Sequence variants of a nanobody against the AP180A ENTH domain

An arginine, reached by two binder loops, lay at the centre of the modelled site on the ENTH domain of Saccharomyces cerevisiae clathrin coat assembly protein AP180A.

Target sequence: MTTYFKLVKGATKIKSAPPKQKYLDPILLGTSNEEDFYEIVKGLDSRINDTAWTIVYKSLLVVHLMIREGSKDVALRYYSRNLEFFDIENIRGSNGSASGDMRALDRYDNYLKVRCREFGKIKKDY

Starting nanobody: QVQLVETGGGLVQPGGSLRLSCTASGFTIRGFNMNWVRQAPGKGLEWLSRIGRKGRYTKYADSVKGRFTISRDNAKNTLYLQMNSLQPDDTAVYFCAREGRFSIDDDLDFDSWGQGTQVTVSS

Predicted structure:
Amino acid sequence: MTTYFKLVKGATKIKSAPPKQKYLDPILLGTSNEEDFYEIVKGLDSRINDTAWTIVYKSLLVVHLMIREGSKDVALRYYSRNLEFFDIENIRGSNGSASGDMRALDRYDNYLKVRCREFGKIKKDY
Amino acid sequence: QVQLVETGGGLVQPGGSLRLSCTASGFTIRGFNMNWVRQAPGKGLEWLSRIGRKGRYTKYADSVKGRFTISRDNAKNTLYLQMNSLQPDDTAVYFCAREGRFSIDDDLDFDSWGQGTQVTVSS
């Protein structure tokens, strides 16, 4: 188990508290290195497919923070080419439909997906 | 050992159709975005199409959009290209290519290629 997998798990614990900076800061720094970023996204692929709302939400939050505060455009370039990350069907099957928390999660997921998709379109039109 | 093998090429008349297959061994295509590329005689490589790991997201070069359809069957470890309305300028060797897991650019720098299958469109 790599150091980045442990950091991603730490940032996406099932607890309702926000992710701690001791996990986030090394993840954000890791976006500047290709091998480290690859390990981070592999960890997030595992966590986004969980059935626990808080783990899935925090996985999306880590992606959002990498977009905002990570190495310029690295996360946007990656996820614009890997939009299937945002297909969070596992949690829908486990929690049923229509809870307020699931609706909020779906809106946040879709927001990030659209943001990545539109970034990819702008790069191609350029 | 990682291997990609294209089949389904051949001679076809203008307006005809062919279905290319690319069978993978030594790895599972489920983990990879996959691509089709062709090379016409005496020309450089031309990217044609890309399909995401789950098959939900596809992209096409303008030259083939509407005529070609990329698909995959992860259970059979196989990538497909359905080619319709073929024209003489579609004559080329067709390659399937595995995209590297960390690909953030649109370059043709794929980490594995098949040997190719010849498609010839002539009357």
């Amino acid at each position: 188990m790599t150091t980045y997998f442990k950091l991603v798990k730490g940032a996406t614990k099932i607890k309702s508290a926000p992710p701690k900076q001791k996990y986030l800061d090394p993840i954000l720094l890791g976006t500047s290195n290709e091998e480290d970023f690859y390990e981070i996204v592999k960890g997030l692929d595992s966590r986004i497919n969980d059935t626990a709302w808080t783990i899935v939400y925090k996985s999306l939050l880590v992606v959002h923070l990498m977009i905002r505060e990570g190495s310029k455009d690295v996360a946007l370039r990656y996820y614009s080419r890997n939009l299937e990350f945002f297909d969070i069907e596992n949690i829908r099957g486990s929690n049923g439909s229509a809870s307020g928390d699931m609706r909020a999660l779906d809106r946040y997921d879709n927001y990030l997906k659209v943001r990545c998709r539109e970034f990819g379109k702008i790069k191609k039109d350029y | 050992q990682v291997q990609l093998v294209e089949t389904g090429g051949g001679l076809v008349q203008p307006g005809g159709s062919l279905r290319l297959s690319c069978t993978a061994s030594g790895f599972t295509i489920r983990g990879f975005n996959m691509n089709w590329v062709r090379q016409a005689p005496g020309k450089g490589l031309e990217w044609l199409s890309r399909i995401g790991r789950k098959g939900r997201y596809t992209k096409y070069a303008d030259s083939v959009k509407g005529r070609f359809t990329i698909s995959r069957d992860n259970a059979k470890n196989t990538l497909y290209l359905q080619m319709n309305s073929l024209q003489p300028d579609d004559t080329a060797v067709y390659f399937c290519a595995r995209e590297g897991r960390f690909s953030i650019d649109d370059d043709l720098d794929f980490d594995s290629w098949g040997q190719g299958t010849q498609v010839t469109v002539s009357s």

That arginine, target R81, initially formed salt bridges with E99 and D106 in the binder's CDR3, while CDR2 lay along target E84 and D87. All structures and mutational effects were computed rather than measured. Numbering is sequential along each chain and follows no antibody scheme. Each mutant was compared with its parent sequence, the best nanobody at that point.

(1) Under K54G, predicted binding was slightly improved. This CDR2 position kept its backbone hydrogen bond to target E84 but lost its packing there, while binder D106 gained packing on target K124. The lysine side chain appeared dispensable in this setting, and the mutant became the parent sequence.

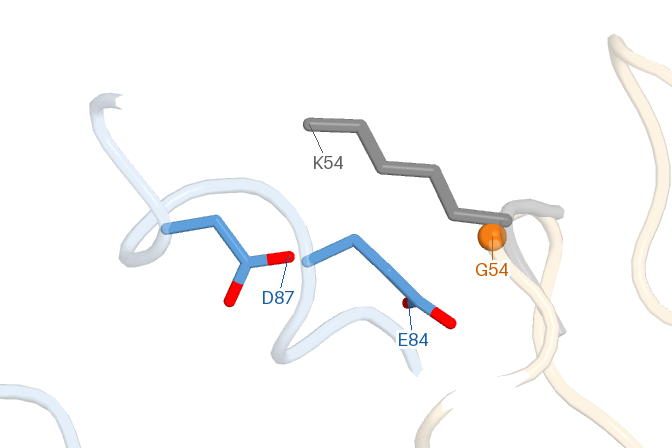
K54G beside target E84 and D87, with the old side chain gray, the new residue orange and target residues blue. The close-ups each come from a single predicted structure, whose polar contacts are dashed; the text goes by what most predictions agree on, which may be fewer bonds.

(2) The G31I/G54K mutant was predicted to bind about as strongly as the parent sequence. Neither residue at CDR1 position 31 made a lasting contact. The restored lysine packed against target E84 again, and binder R53 paired with target D45, without net benefit. Neither mutation was retained.

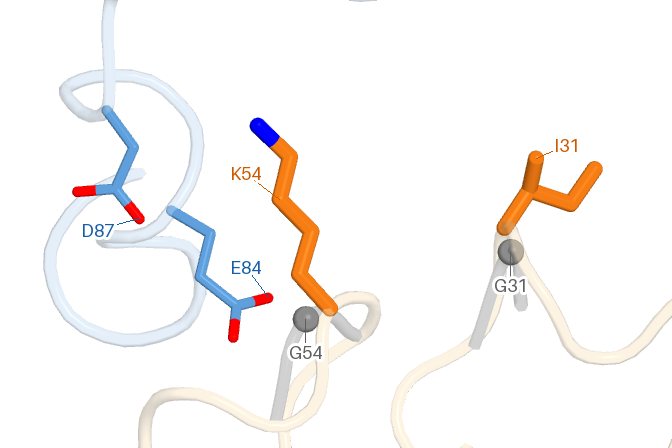
G54K and G31I, shown with target E84 and D87.

(3) R56S was predicted to make a poorer binder. The CDR2 arginine had rested against target D87 in a salt bridge, whereas serine, short and neutral, held no stable contact. This suggested that the acidic patch favored a long, positive side chain.

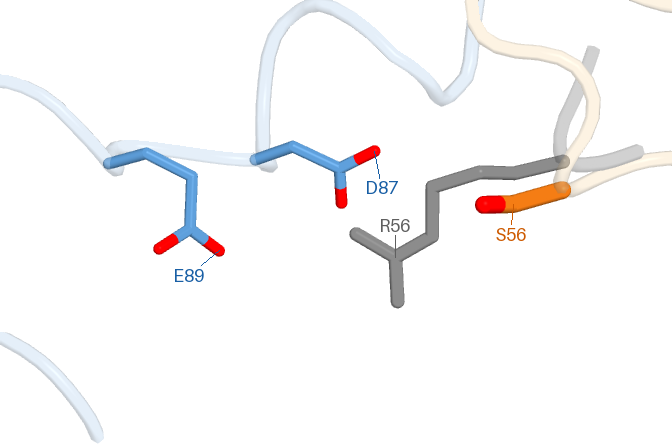
R56S with target D87 and E89.

(4) With G52N and R56K in place, the target was expected to be engaged less well. In CDR2, N52 gained packing on target E84, and K56 kept the salt bridge to target D87 but lost the packing. Charge alone may not replace arginine's broad guanidinium group, although the asparagine could also have been responsible.

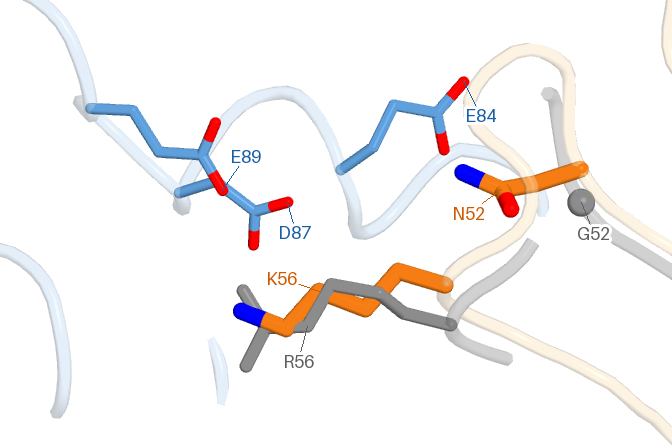
R56K and G52N with target E84, D87 and E89.

(5) Under R53I, G54K and R56S, predicted binding was severely impaired. The mutations removed the side chains that had hydrogen-bonded to target N82 and paired with target D87. The complex could not be modelled reliably, so the new contacts were unknown.

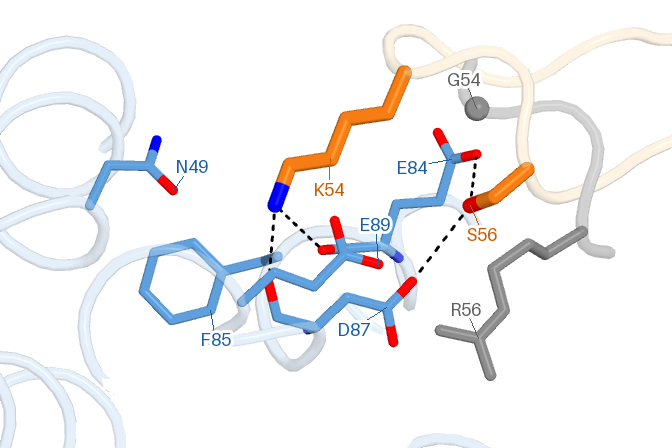
R56S and G54K with target N49, E84, F85, D87 and E89.

(6) The G54K/R101I/D106E mutant was expected to bind less strongly. K54 added hydrogen bonds to target N49 and the D87 backbone, and I101 preserved packing on target Y38. E106 kept the salt bridge to target K124 but lost that to R81, a plausible though unisolated cost of lengthening the acid.

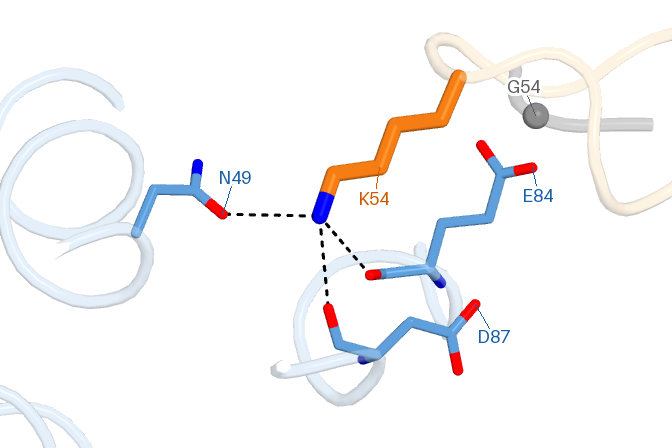
G54K with target N49, E84 and D87.

(7) G52S, F102Y and D105G were predicted to make a better binder. S52 placed a small hydroxyl-bearing side chain against target E84 and hydrogen-bonded to it. The CDR3 ring at 102 moved from target E34 and F37 onto Y38, V41, K42 and Y78, while G105 gave up a salt bridge to target K123. The added bond and broader packing may have outweighed that loss. All three mutations entered the parent sequence.

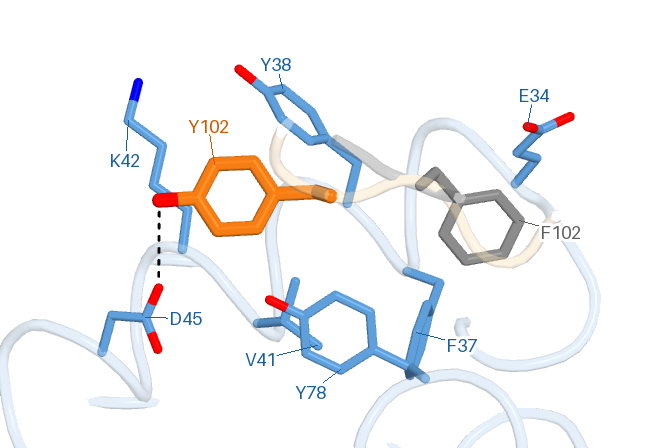
F102Y with target E34, F37, Y38, V41, K42 and Y78.

(8) With Y57E in place, modelled engagement of the target was worse. The CDR2 tyrosine had lain across target L83, E84, D87 and K113, hydrogen-bonding to the last two. Glutamate paired with K113 but packed only against L83 and brought negative charge near D87, apparently a poor exchange.

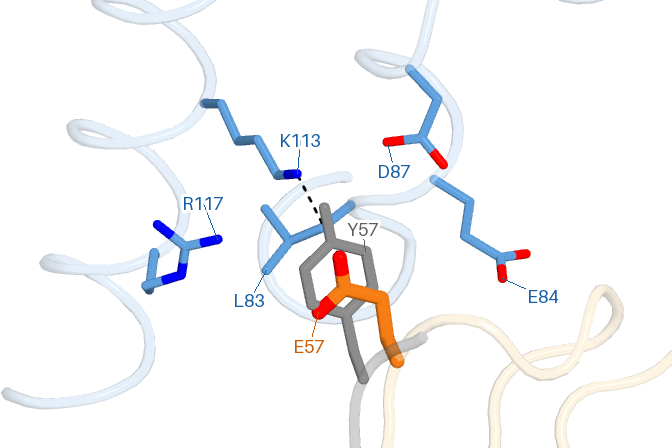
Y57E with target L83, E84, D87 and K113.

(9) Under R53Q, G54D, Y57L and G105E, computed binding was greatly impaired, and no dependable placement emerged. Binder R53 had paired with target D45, and Y57 had bonded to target D87 and K113. Removing both while adding acids against a partly acidic surface may have compounded the damage.

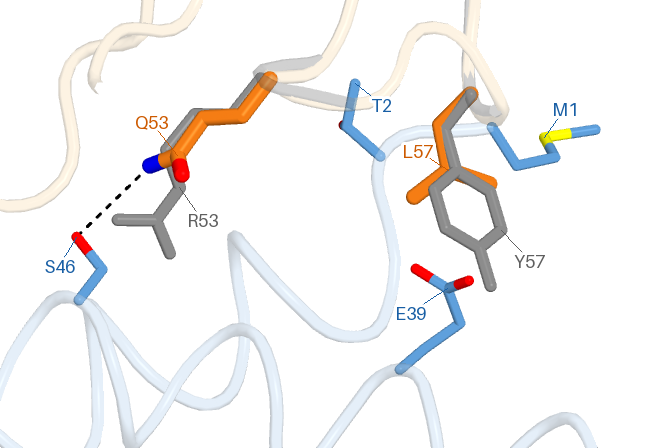
Y57L and R53Q with target M1, T2, E39 and S46, the parent binder overlaid on the new pose.

(10) The R53M/G54K/Y102F mutant was expected to bind more weakly. M53 made a backbone hydrogen bond to target E84 but lacked the salt bridge to D45, and K54 regained packing on E84. F102 exchanged target V41 and K42 for E34 and F37. These contributions could not be separated.

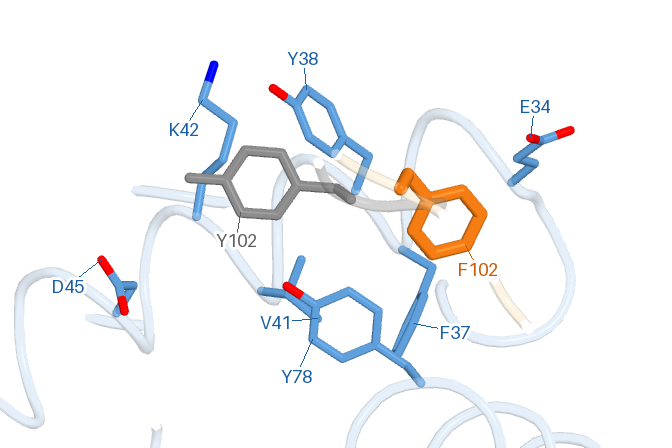
Y102F with target E34, F37, Y38, V41, K42 and Y78.

(11) Y102M was predicted to yield a poorer binder. Methionine kept target Y38 and Y78 but shifted from V41 and K42 to E34 and F37, and binder I104 lost its packing on Y78. A flexible chain perhaps fitted this aromatic surface less well than a ring.

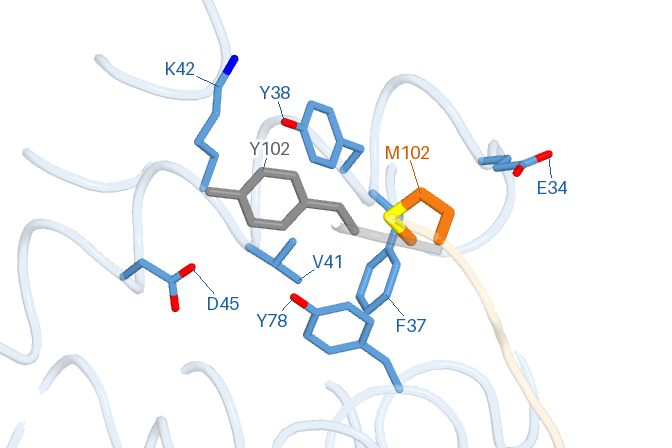
Y102M with target E34, F37, Y38, V41, K42 and Y78.

(12) With Y57E and G105D in place, the target was expected to be held less well. E57 again traded most of the tyrosine's contacts for a salt bridge to target K113, and D105 sat near target E34. Lost packing and charge repulsion were both plausible causes.

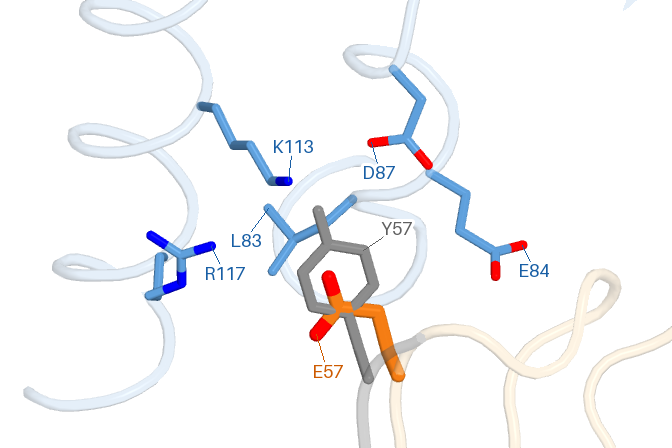
Y57E with target L83, D87, K113 and R117.

(13) Under R50W, Y102L, I104Y and G105Y, predicted binding was roughly preserved. W50 removed a positive charge beside target R81 but also a hydrogen bond to its backbone. L102 packed only on target E34 and Y38, whereas Y104 added contact with target R77, and Y105 reached target T31, E34, F37 and V74. Gains and losses seemingly cancelled, and the parent sequence was kept.

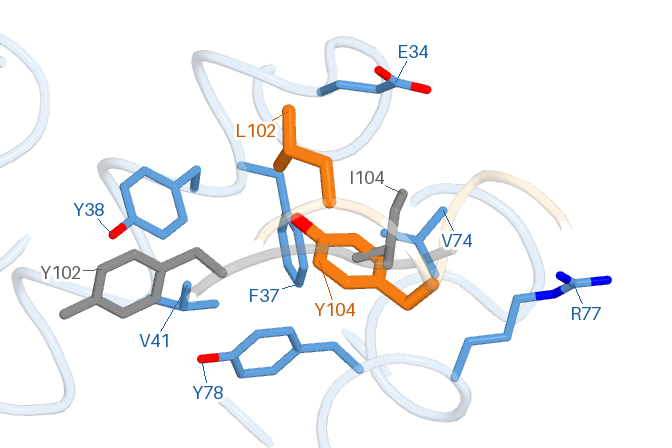
I104Y and Y102L with target E34, F37, Y38, R77 and Y78.

(14) The G31I/G54K/G100R/Y102F mutant was predicted to bind more strongly. K54 and R100 formed salt bridges with target E89 and E34, respectively, and F102 spread across target E34, F37, Y38, V41 and Y78. I31 made no persistent contact. Better charge pairing may explain the gain, although no mutation was isolated here. All four were carried forward.

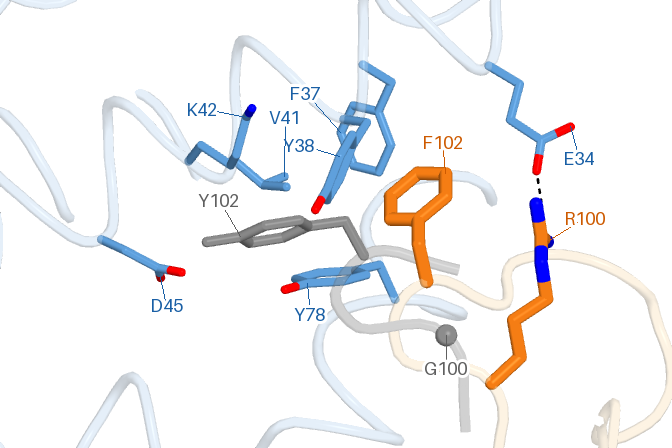
Y102F and G100R with target E34, F37, Y38, V41 and Y78.

(15) R56S with Y57E was predicted to give a poorer binder. S56 hydrogen-bonded to target E84 but lost the salt bridges to D87 and E89. E57 paired with target K113 and R117, which apparently did not compensate for the reduced contact with the acidic patch.

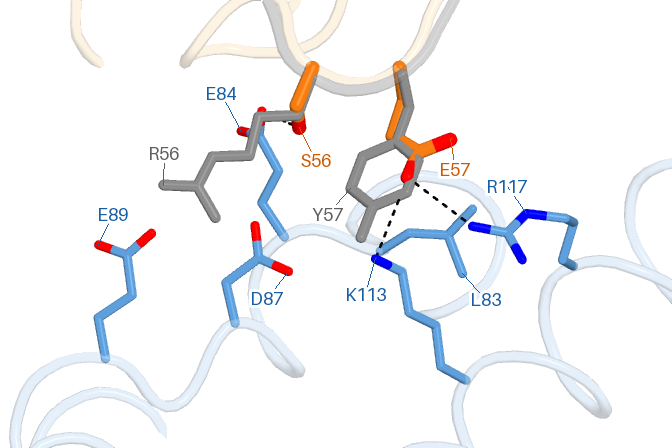
Y57E and R56S with target E84, D87, E89, K113 and R117.

(16) With Y57F, K59P, R101V and S103E in place, modelled engagement was worse. The binder shifted, V101 settled against target F37, Y38 and Y78, and E103 paired with target R81 and K123. F57, lacking the hydroxyl, lost its hydrogen bonds to target D87 and K113, and P59 made no stable contact. Those lost bonds, or backbone strain from proline, may have dominated.

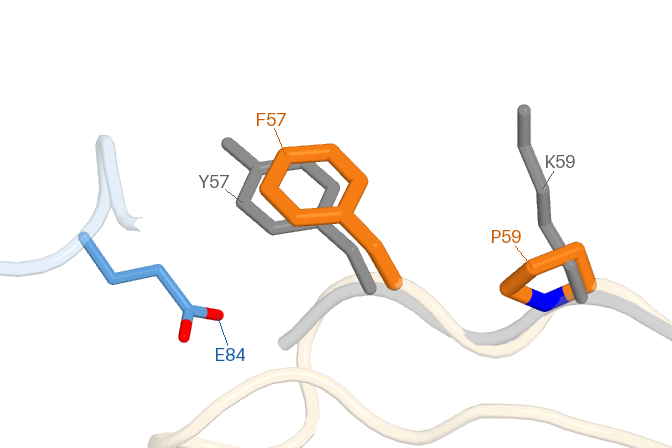
Y57F and K59P with target E84, the parent binder overlaid on the new pose.

(17) Under S52R, F102W, S103Y and G105D, predicted binding was sharply impaired, and the binder's position was uncertain. The two serines had hydrogen-bonded to target E84 and R81, and F102 had covered the target's aromatic patch. Enlarging all three may have crowded the interface.

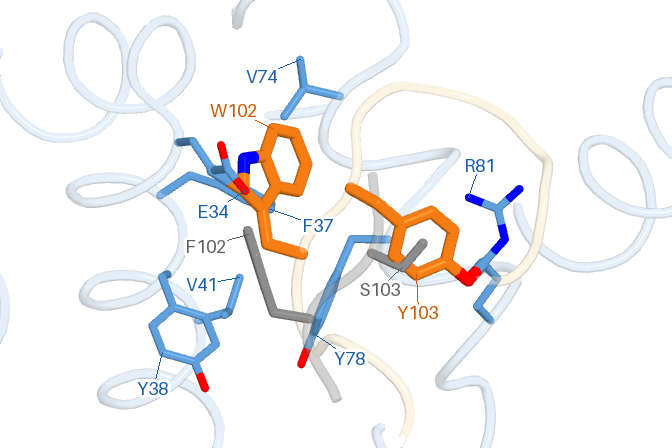
F102W and S103Y with target F37, Y38, Y78 and R81.

(18) The R53I/R101I mutant was predicted to bind much more strongly. I53 exchanged a hydrogen bond to target N82 for packing on N82, E84 and F85. I101 lay against target F37, Y38 and Y78, a patch that arginine had only grazed. The binder shifted, bringing CDR1 F27 and T28 onto target Y38. Each isoleucine had appeared in a poorer mutant, so the benefit of nonpolar packing seemed to depend on their pairing or on the surrounding sequence. Both were retained.

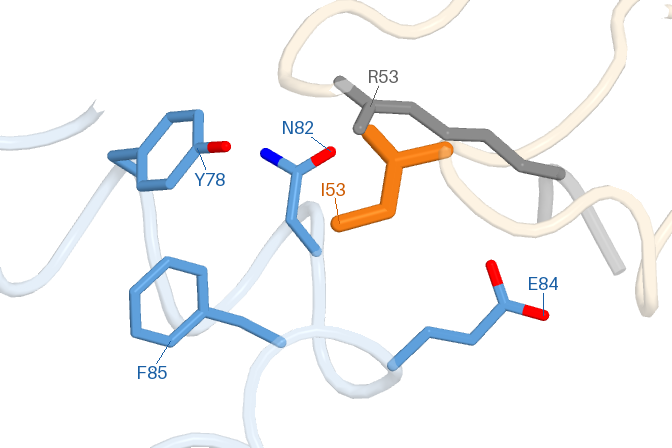
R53I with target Y78, N82, E84 and F85.

Mutant 18 was the best overall and was predicted to bind far better than the starting nanobody, from which it differed by G31I, G52S, R53I, G100R, R101I and D105G.

Final sequence: QVQLVETGGGLVQPGGSLRLSCTASGFTIRIFNMNWVRQAPGKGLEWLSRISIKGRYTKYADSVKGRFTISRDNAKNTLYLQMNSLQPDDTAVYFCARERIFSIGDDLDFDSWGQGTQVTVSS

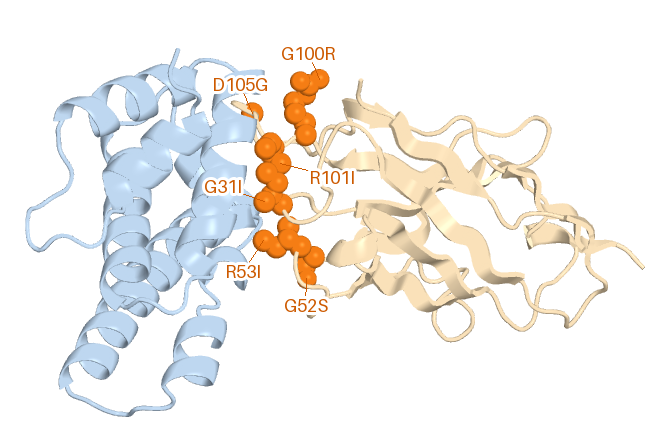
The final complex, with the target pale blue, the binder pale orange and side chains differing from the start as orange spheres.

The predictions favored a binder that covered the target's aromatic patch and complemented the surrounding charges. Nonpolar I31, I101 and F102 covered the surface around target F37, Y38 and Y78, and, in that setting, I53 rested on target F85. The target's acidic E84, D87 and E89 suited a small hydrogen-bonding residue at binder position 52, arginine at 56 and tyrosine at 57. Binder R100 paired with target E34, while S103, G105 and D106 supplied polar partners for target R77, R81 and K123. The predictions disfavored serine at 56, glutamate at 57 and methionine at 102 individually, as well as combinations that introduced an acid at 105 or bulky residues at both 52 and 103.